Client: The site I want to bind on the PTS lactose/cellobiose transporter subunit IIA from Bacillota mixes greasy helical surface with polar and charged groups. How can a minibinder cover the first while accommodating the second?

The target is: MNIHENAFSIILHSGNARSKTMQALQSAREQQFSEADNLLEEAEKEINVAHKVQTEMIQSNARGEEINLSILLIHAQDHLMTAMLAIDLAKEILLLHKDKVQK

My starting binder is: QRLSPRTRRIIRRLPREERRSARRAAEAQLRESEARGDGEASDFLREVLAIIDAADASGGDPSSLDPVPDRYGF

Here is the predicted structure of the unmutated complex.
């Protein structure tokens, strides 16, 4: 598989995850907590797709197959890591919103 | 769904051989995403191809797509 195909897949799914995470935070501000939870679950599914591509590349390298690095693939990793962090932080923010309303 | 300014800059600044490889990859993935009816992936890949087209047309000059300082890529 072309290394740029892997990079585009990671960027696409990480971007989808980040978009859904931002939508979840919007829903949380509007006290739509069930929708916020659903959107974060969807964001997790997108991250899992992107992470699968990364995992396959790591396993391929561990089997002795060479990985051709490119700046685009490195950038794709940045997208994945920042999207994962955004989800983690959004979960905490969602809990804060729920706590304020449910007291 | 929308490519970030940093992603656009990286694609546009790819060396010519890498841009060619990226075009082939995006075209192949676009055919696949269209065949399966994945509009979101198709729109993303069309945006990628549009950026590559613009880079090829401008002779690889990234400044026309770069409204923010290079240091932060935003």
């Amino acid at each position: 598989m072309n290394i740029h195909e892997n990079a585009f897949s990671i960027i696409l799914h990480s971007g989808n995850a980040r978009s859904k995470t931002m939508q979840a935070l919007q829903s949380a501000r509007e006290q739509q907590f069930s929708e916020a939870d659903n959107l974060l679950e969807e964001a997790e599914k997108e991250i899992n797709v992107a992470h699968k591509v990364q995992t396959e590349m790591i396993q391929s390298n561990a089997r002795g197959e060479e990985i051709n690095l490119s700046i685009l693939l490195i950038h794709a990793q940045d997208h994945l890591m920042t999207a994962m962090l955004a989800i983690d932080l959004a979960k905490e923010i969602l809990l804060l919103h729920k706590d304020k309303v449910q007291k | 769904q929308r490519l970030s300014p940093r992603t656009r800059r990286i694609i546009r600044r790819l060396p010519r051989e890498e841009r060619r490889s990226a075009r082939r990859a995006a075209e192949a993935q676009l055919r696949e995403s269209e065949a399966r009816g994945d509009g979101e992936a198709s729109d993303f890949l069309r945006e990628v191809l549009a950026i590559i087209d613009a880079a090829d047309a401008s002779g690889g000059d990234p400044s026309s797509l770069d409204p923010v300082p290079d240091r932060y890529g935003f």

Consultant: It has to match shape as well as chemistry. The target presents hydrophobic Phe8, Ile11, Leu12, Ile71 and Leu72 among polar Asn2, His4, Glu5, Asn16, His75 and His79. Every structure and binding outcome here is computed, with no measurement behind it. We compare each candidate with the template, the best design so far.

Client: What does E18K do, in the binder's second helix?

Consultant: Predicted affinity falls sharply. Glu18 only grazes the target's His4 and Ser70, and with lysine the binder has no reliable placement. The charge reversal may be responsible, though such light contacts hardly explain it. The template stands.

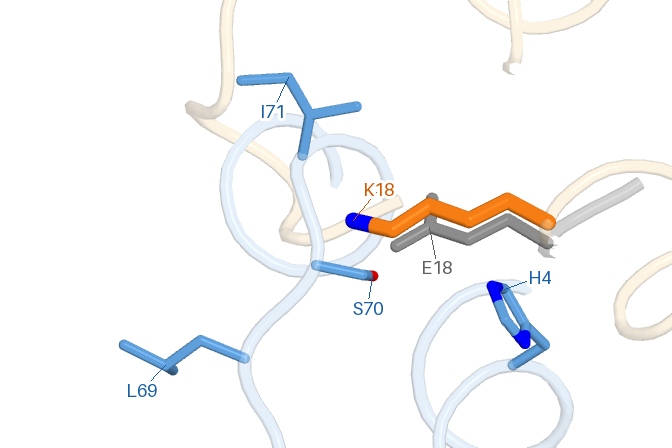
E18K overlaid on the earlier pose near target His4, Ser70 and Ile71, with the old side chain gray, the new orange and target residues blue. Here and below, any dashes link polar atoms that lie close in one sampled model; the description keeps to bonds found in a majority of the models.

Client: And F74P, at the binder's C-terminus?

Consultant: It is predicted to impair binding, so we leave it out. Neither residue holds a lasting target contact. Elsewhere, binder Ile10 loses target Ile71, and binder Ser21 loses its hydrogen bonds to target Asn2, so any effect seems indirect.

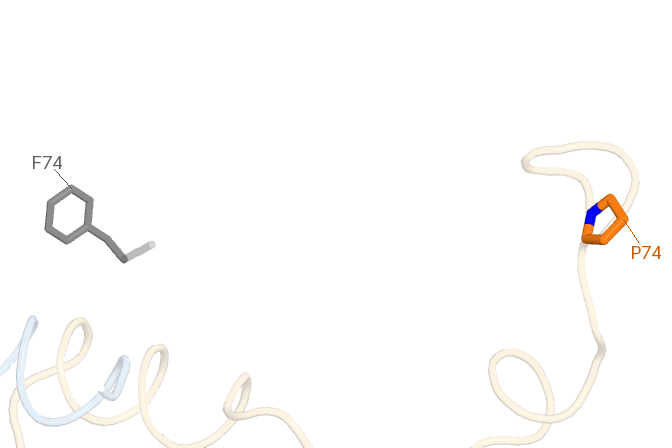
F74P, with the old binder overlaid on the new pose and no target residue nearby.

Client: What about V48L, in the third helix?

Consultant: The modelled interaction gets weaker. Val48 rests against the target's Phe8, whereas the leucine candidate has no dependable pose. Leucine branches farther from the backbone and may fit this space poorly. Valine stays.

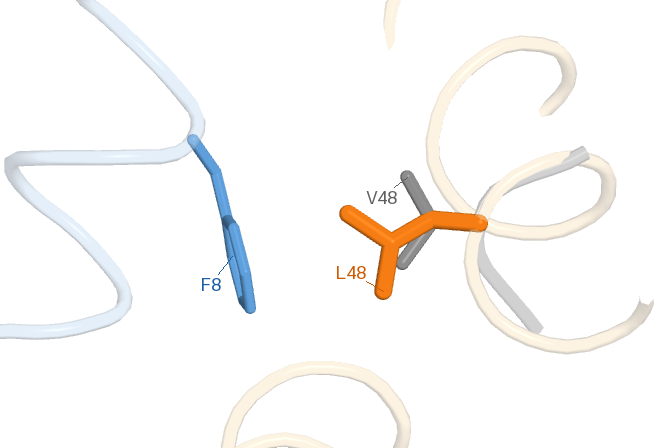
V48L beside target Phe8.

Client: E40N, in the same helix?

Consultant: Predicted affinity rises, and this becomes the template. Both side chains hydrogen-bond to the target's Asn16, and the gain comes despite binder Ser21 losing its backbone bond to target Asn2. A neutral amide, able to donate and accept hydrogen bonds, may suit this partner better than a carboxylate.

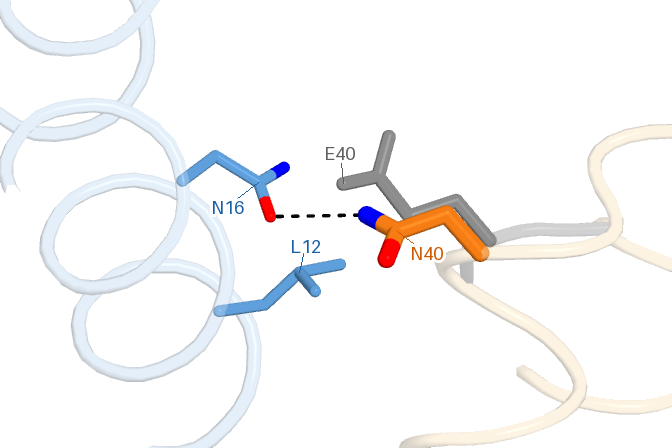
E40N with target Leu12 and Asn16.

Client: How does A28K fare, in the second helix?

Consultant: It is predicted to stabilize the complex. Alanine scarcely reaches the target's Glu5, while lysine lies against it and forms a salt bridge, a likely source of the gain. Lys28 joins Asn40 in the template.

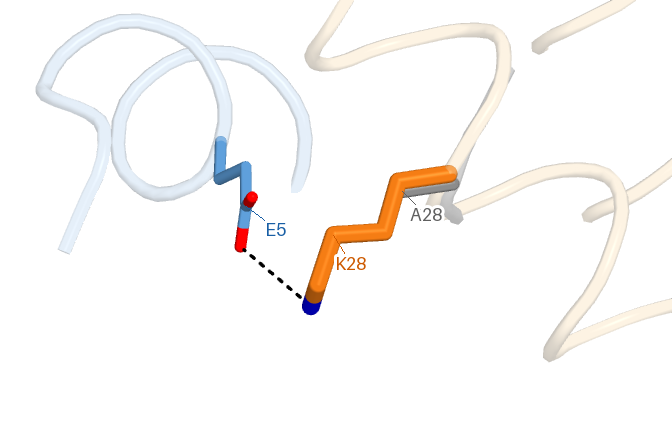
A28K beside target Glu5.

Client: What if binder position 48 takes V48I?

Consultant: Predicted affinity is essentially unchanged, so we retain valine. Isoleucine meets the target's Phe8 just as valine does. Both branch at the beta carbon, unlike leucine, which suggests that shape matters here.

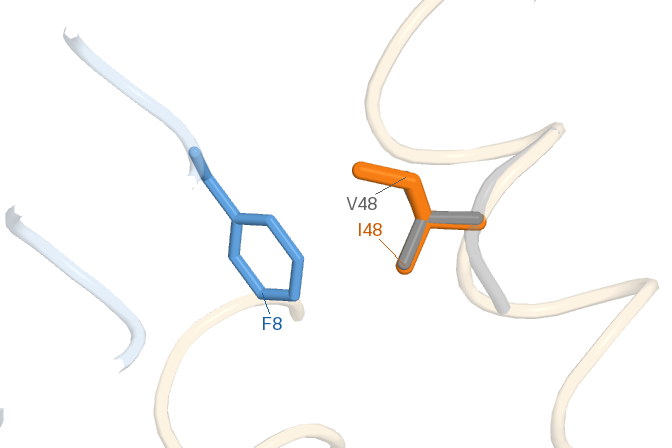
V48I beside target Phe8.

Client: And N40D?

Consultant: This mutation is predicted to destabilize the complex. The hydrogen bond to the target's Asn16 disappears, and aspartate only brushes that residue and Leu12. It probably lacks both glutamate's reach and asparagine's ability to donate a hydrogen bond. Asn40 remains.

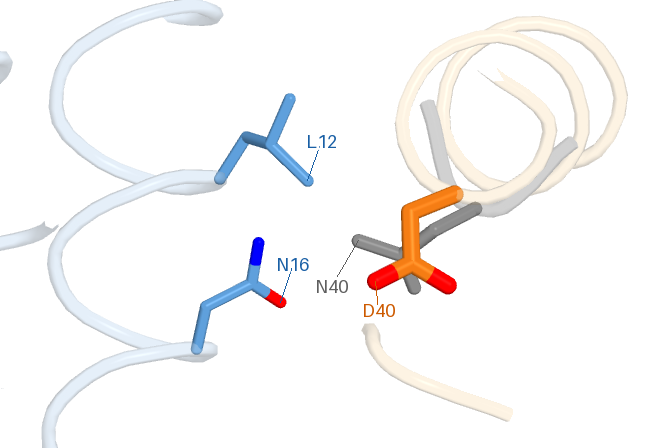
N40D with target Leu12 and Asn16.

Client: What happens with R6F, in the first helix?

Consultant: The modelled interaction gets much weaker, and the template stays. Arg6 has only glancing contact with the target's His75 in this template, yet phenylalanine leaves the binding pose uncertain. A rigid, uncharged ring may be unsuitable here, but the contacts do not settle why.

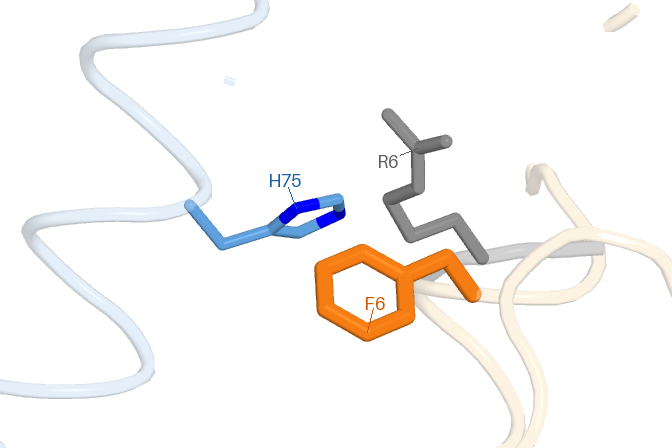
R6F beside target His75.

Client: A25F, in the second helix?

Consultant: Predicted affinity falls steeply. Ala25 nestles among the target's Asn2, His4, Glu5 and Phe8, and the phenylalanine candidate finds no credible pose. There is probably no room for a ring where the helices approach so closely. We keep alanine.

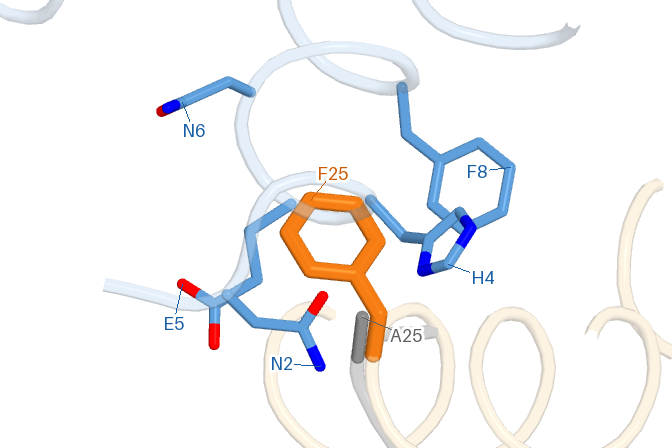
A25F overlaid on the earlier pose, among target Asn2, His4, Glu5 and Phe8.

Client: What about Q29L, one turn along?

Consultant: It is predicted to improve binding, and Leu29 enters the template. Glutamine hydrogen-bonds to the target's Ser9 and the backbone of Glu5. Leucine gives up both bonds but still lies against Glu5, while binder Ala25 loses target Asn2. The contacts do not explain the gain, though leucine may favor the helix and cost less to bury.

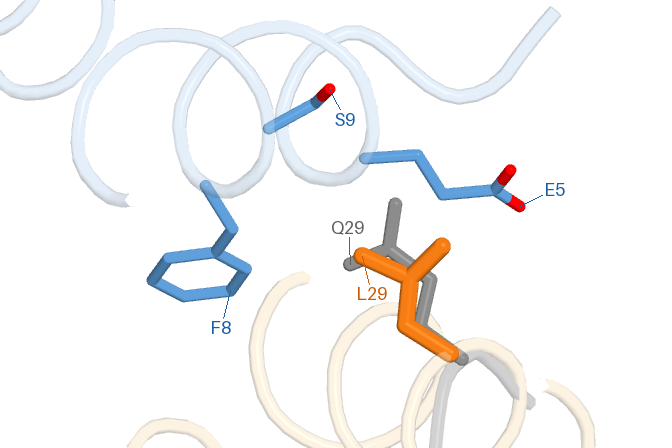
Q29L with target Glu5, Phe8 and Ser9.

Client: S21T, earlier in that helix?

Consultant: The modelled interaction is about as strong as before. Threonine preserves the hydrogen bond to the target's His4 but drops the backbone bond to Asn2, which the current template has regained. Binder Glu18 adds hydrogen bonds to target His4 and Ser70, perhaps compensating. Serine stays.

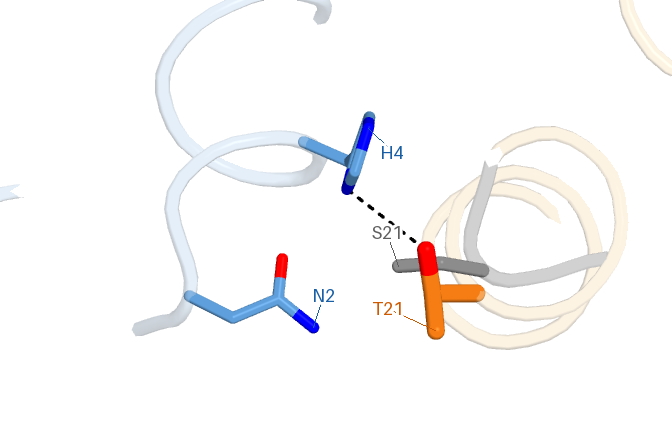
S21T with target Asn2 and His4.

Client: And the larger S21Y?

Consultant: Predicted affinity holds level, so the template is unchanged. Tyrosine loses both of serine's hydrogen bonds and only skims the target's His4, while binder Glu18 again bonds to target His4 and Ser70. Serine's bonds appear replaceable.

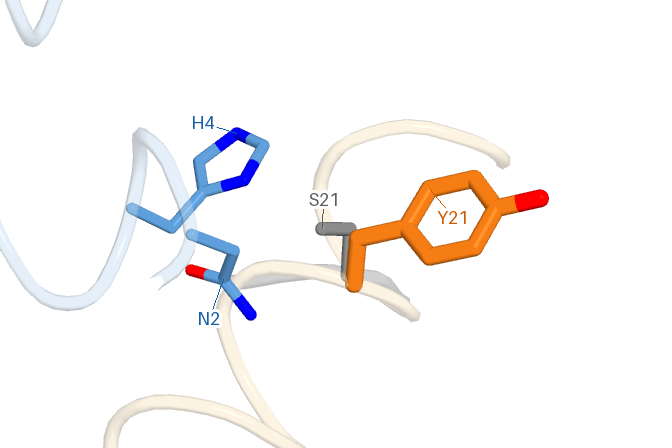
S21Y with target Asn2 and His4.

Client: What does F74P do on the present template?

Consultant: This time predicted binding barely moves, and we keep phenylalanine. Again neither residue steadily touches the target, and now no contacts are lost elsewhere. The earlier penalty may depend on the surrounding sequence.

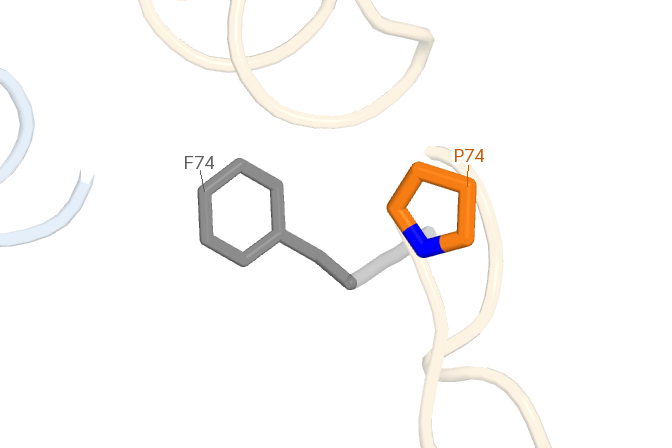
F74P, with the old binder overlaid on the new pose and no target residue within reach.

Client: How about L29F?

Consultant: It is predicted to impair binding. Phenylalanine contacts the target's Phe8 and Ser9 instead of Glu5, and binder Lys28 also stops packing against Glu5. The new contacts apparently cannot repay that loss, so Leu29 stays.

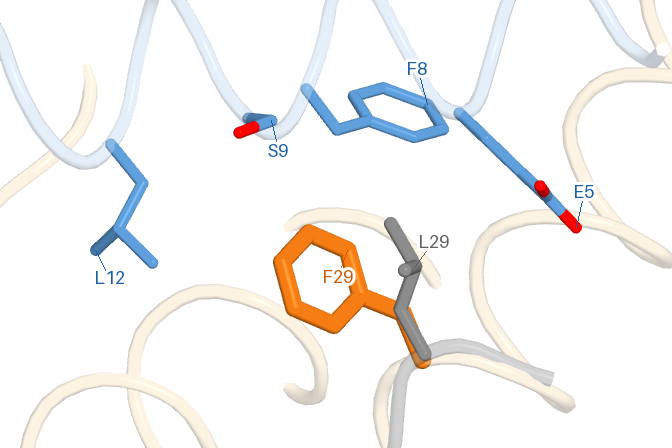
L29F with target Glu5, Phe8, Ser9 and Leu12.

Client: S4A, in the binder's N-terminal loop?

Consultant: There is no appreciable change in predicted affinity. Serine grazes the target's His75 and His79, and alanine grazes only His79. The hydroxyl seems to contribute little, and the template stands.

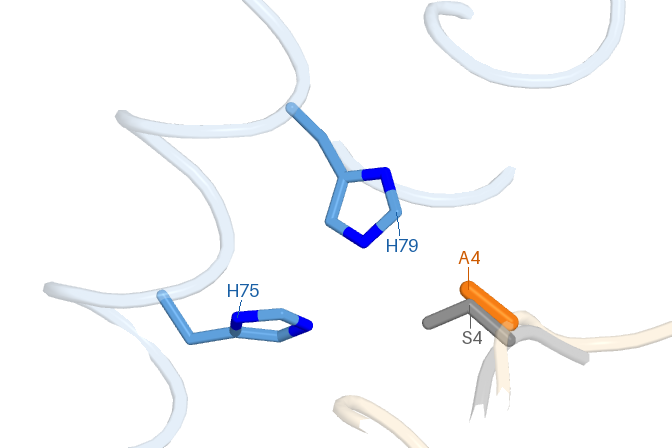
S4A with target His75 and His79.

Client: And R6K?

Consultant: The complex is predicted to be about equally stable. Arg6 lies against the target's His75 in this template, and lysine makes lighter contact. Since phenylalanine fares so poorly, flexibility or positive charge may matter more than that packing. We retain arginine.

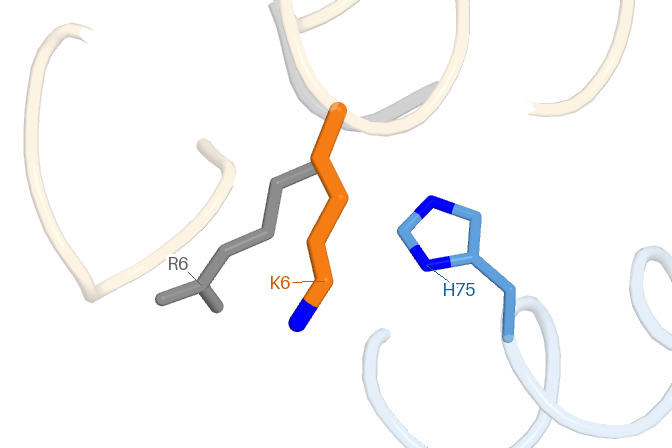
R6K beside target His75.

Client: What does A26V do, in the second helix?

Consultant: It is predicted to destabilize the complex severely. Valine still touches the target's Phe8, but binder Ala25 loses that ring while the binder's own Ile11 gains it. The added bulk probably shifts the packing, and valine is also less favorable in helices. Alanine stays.

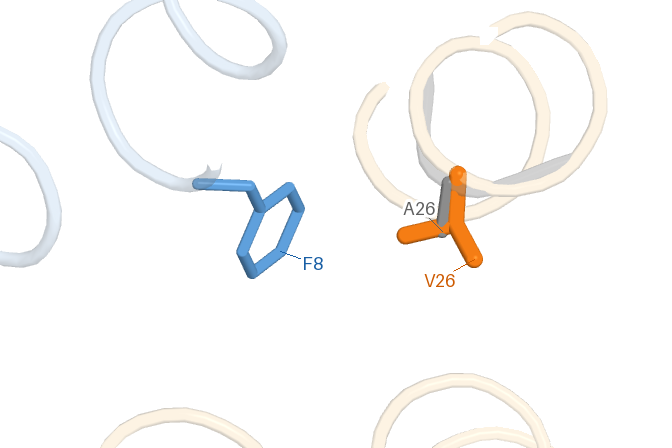
A26V beside target Phe8.

Client: Q1R, at the binder's N-terminus?

Consultant: Predicted affinity stays about the same. Glutamine rests on the target's Gly15, while arginine makes no persistent contact, suggesting that this contact is dispensable. The template stays as it is.

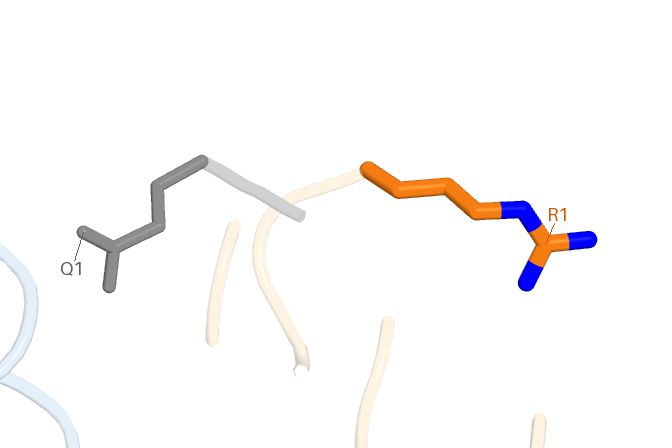
Q1R, with the old binder overlaid on the new pose and no target residue nearby.

Client: Which design comes out best overall?

Consultant: The one carrying A28K/Q29L/E40N. It is predicted to bind far better than the starting binder, and its interface is modelled with confidence.

Its sequence is: QRLSPRTRRIIRRLPREERRSARRAAEKLLRESEARGDGNASDFLREVLAIIDAADASGGDPSSLDPVPDRYGF

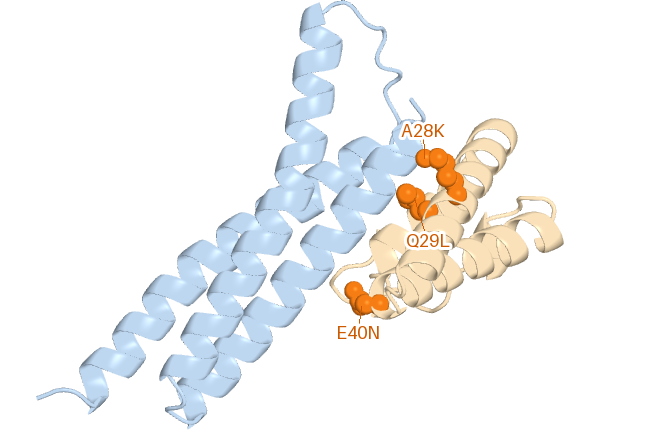
The final complex, with the target pale blue, the binder pale orange and the A28K/Q29L/E40N side chains as orange spheres.

Client: So what does this target want from a binder?

Consultant: The predictions favor a close hydrophobic fit around the target's Phe8, supplied by binder Ala22, Ala25, Ala26, Phe44 and Val48. Positions 25 and 26 do best with alanine, and 48 accepts valine or isoleucine. Beside that core, they favor Lys28 and Leu29 against the target's Glu5, and neutral Asn40 bonding to its Asn16.

On the first helix, binder Thr7 hydrogen-bonds to target His75 and His79, and binder Ile10 covers target Ile71, Leu72 and His75. Like Ala22 and Phe44, these two are not varied, so their roles rest on modelled contacts alone. Binder position 6 accepts arginine or lysine, while 1, 4 and 21 tolerate the changes tried.

On the binder, the predictions argue against added bulk at 25 or 26, phenylalanine at 6 or 29, lysine at 18, aspartate at 40 and leucine at 48.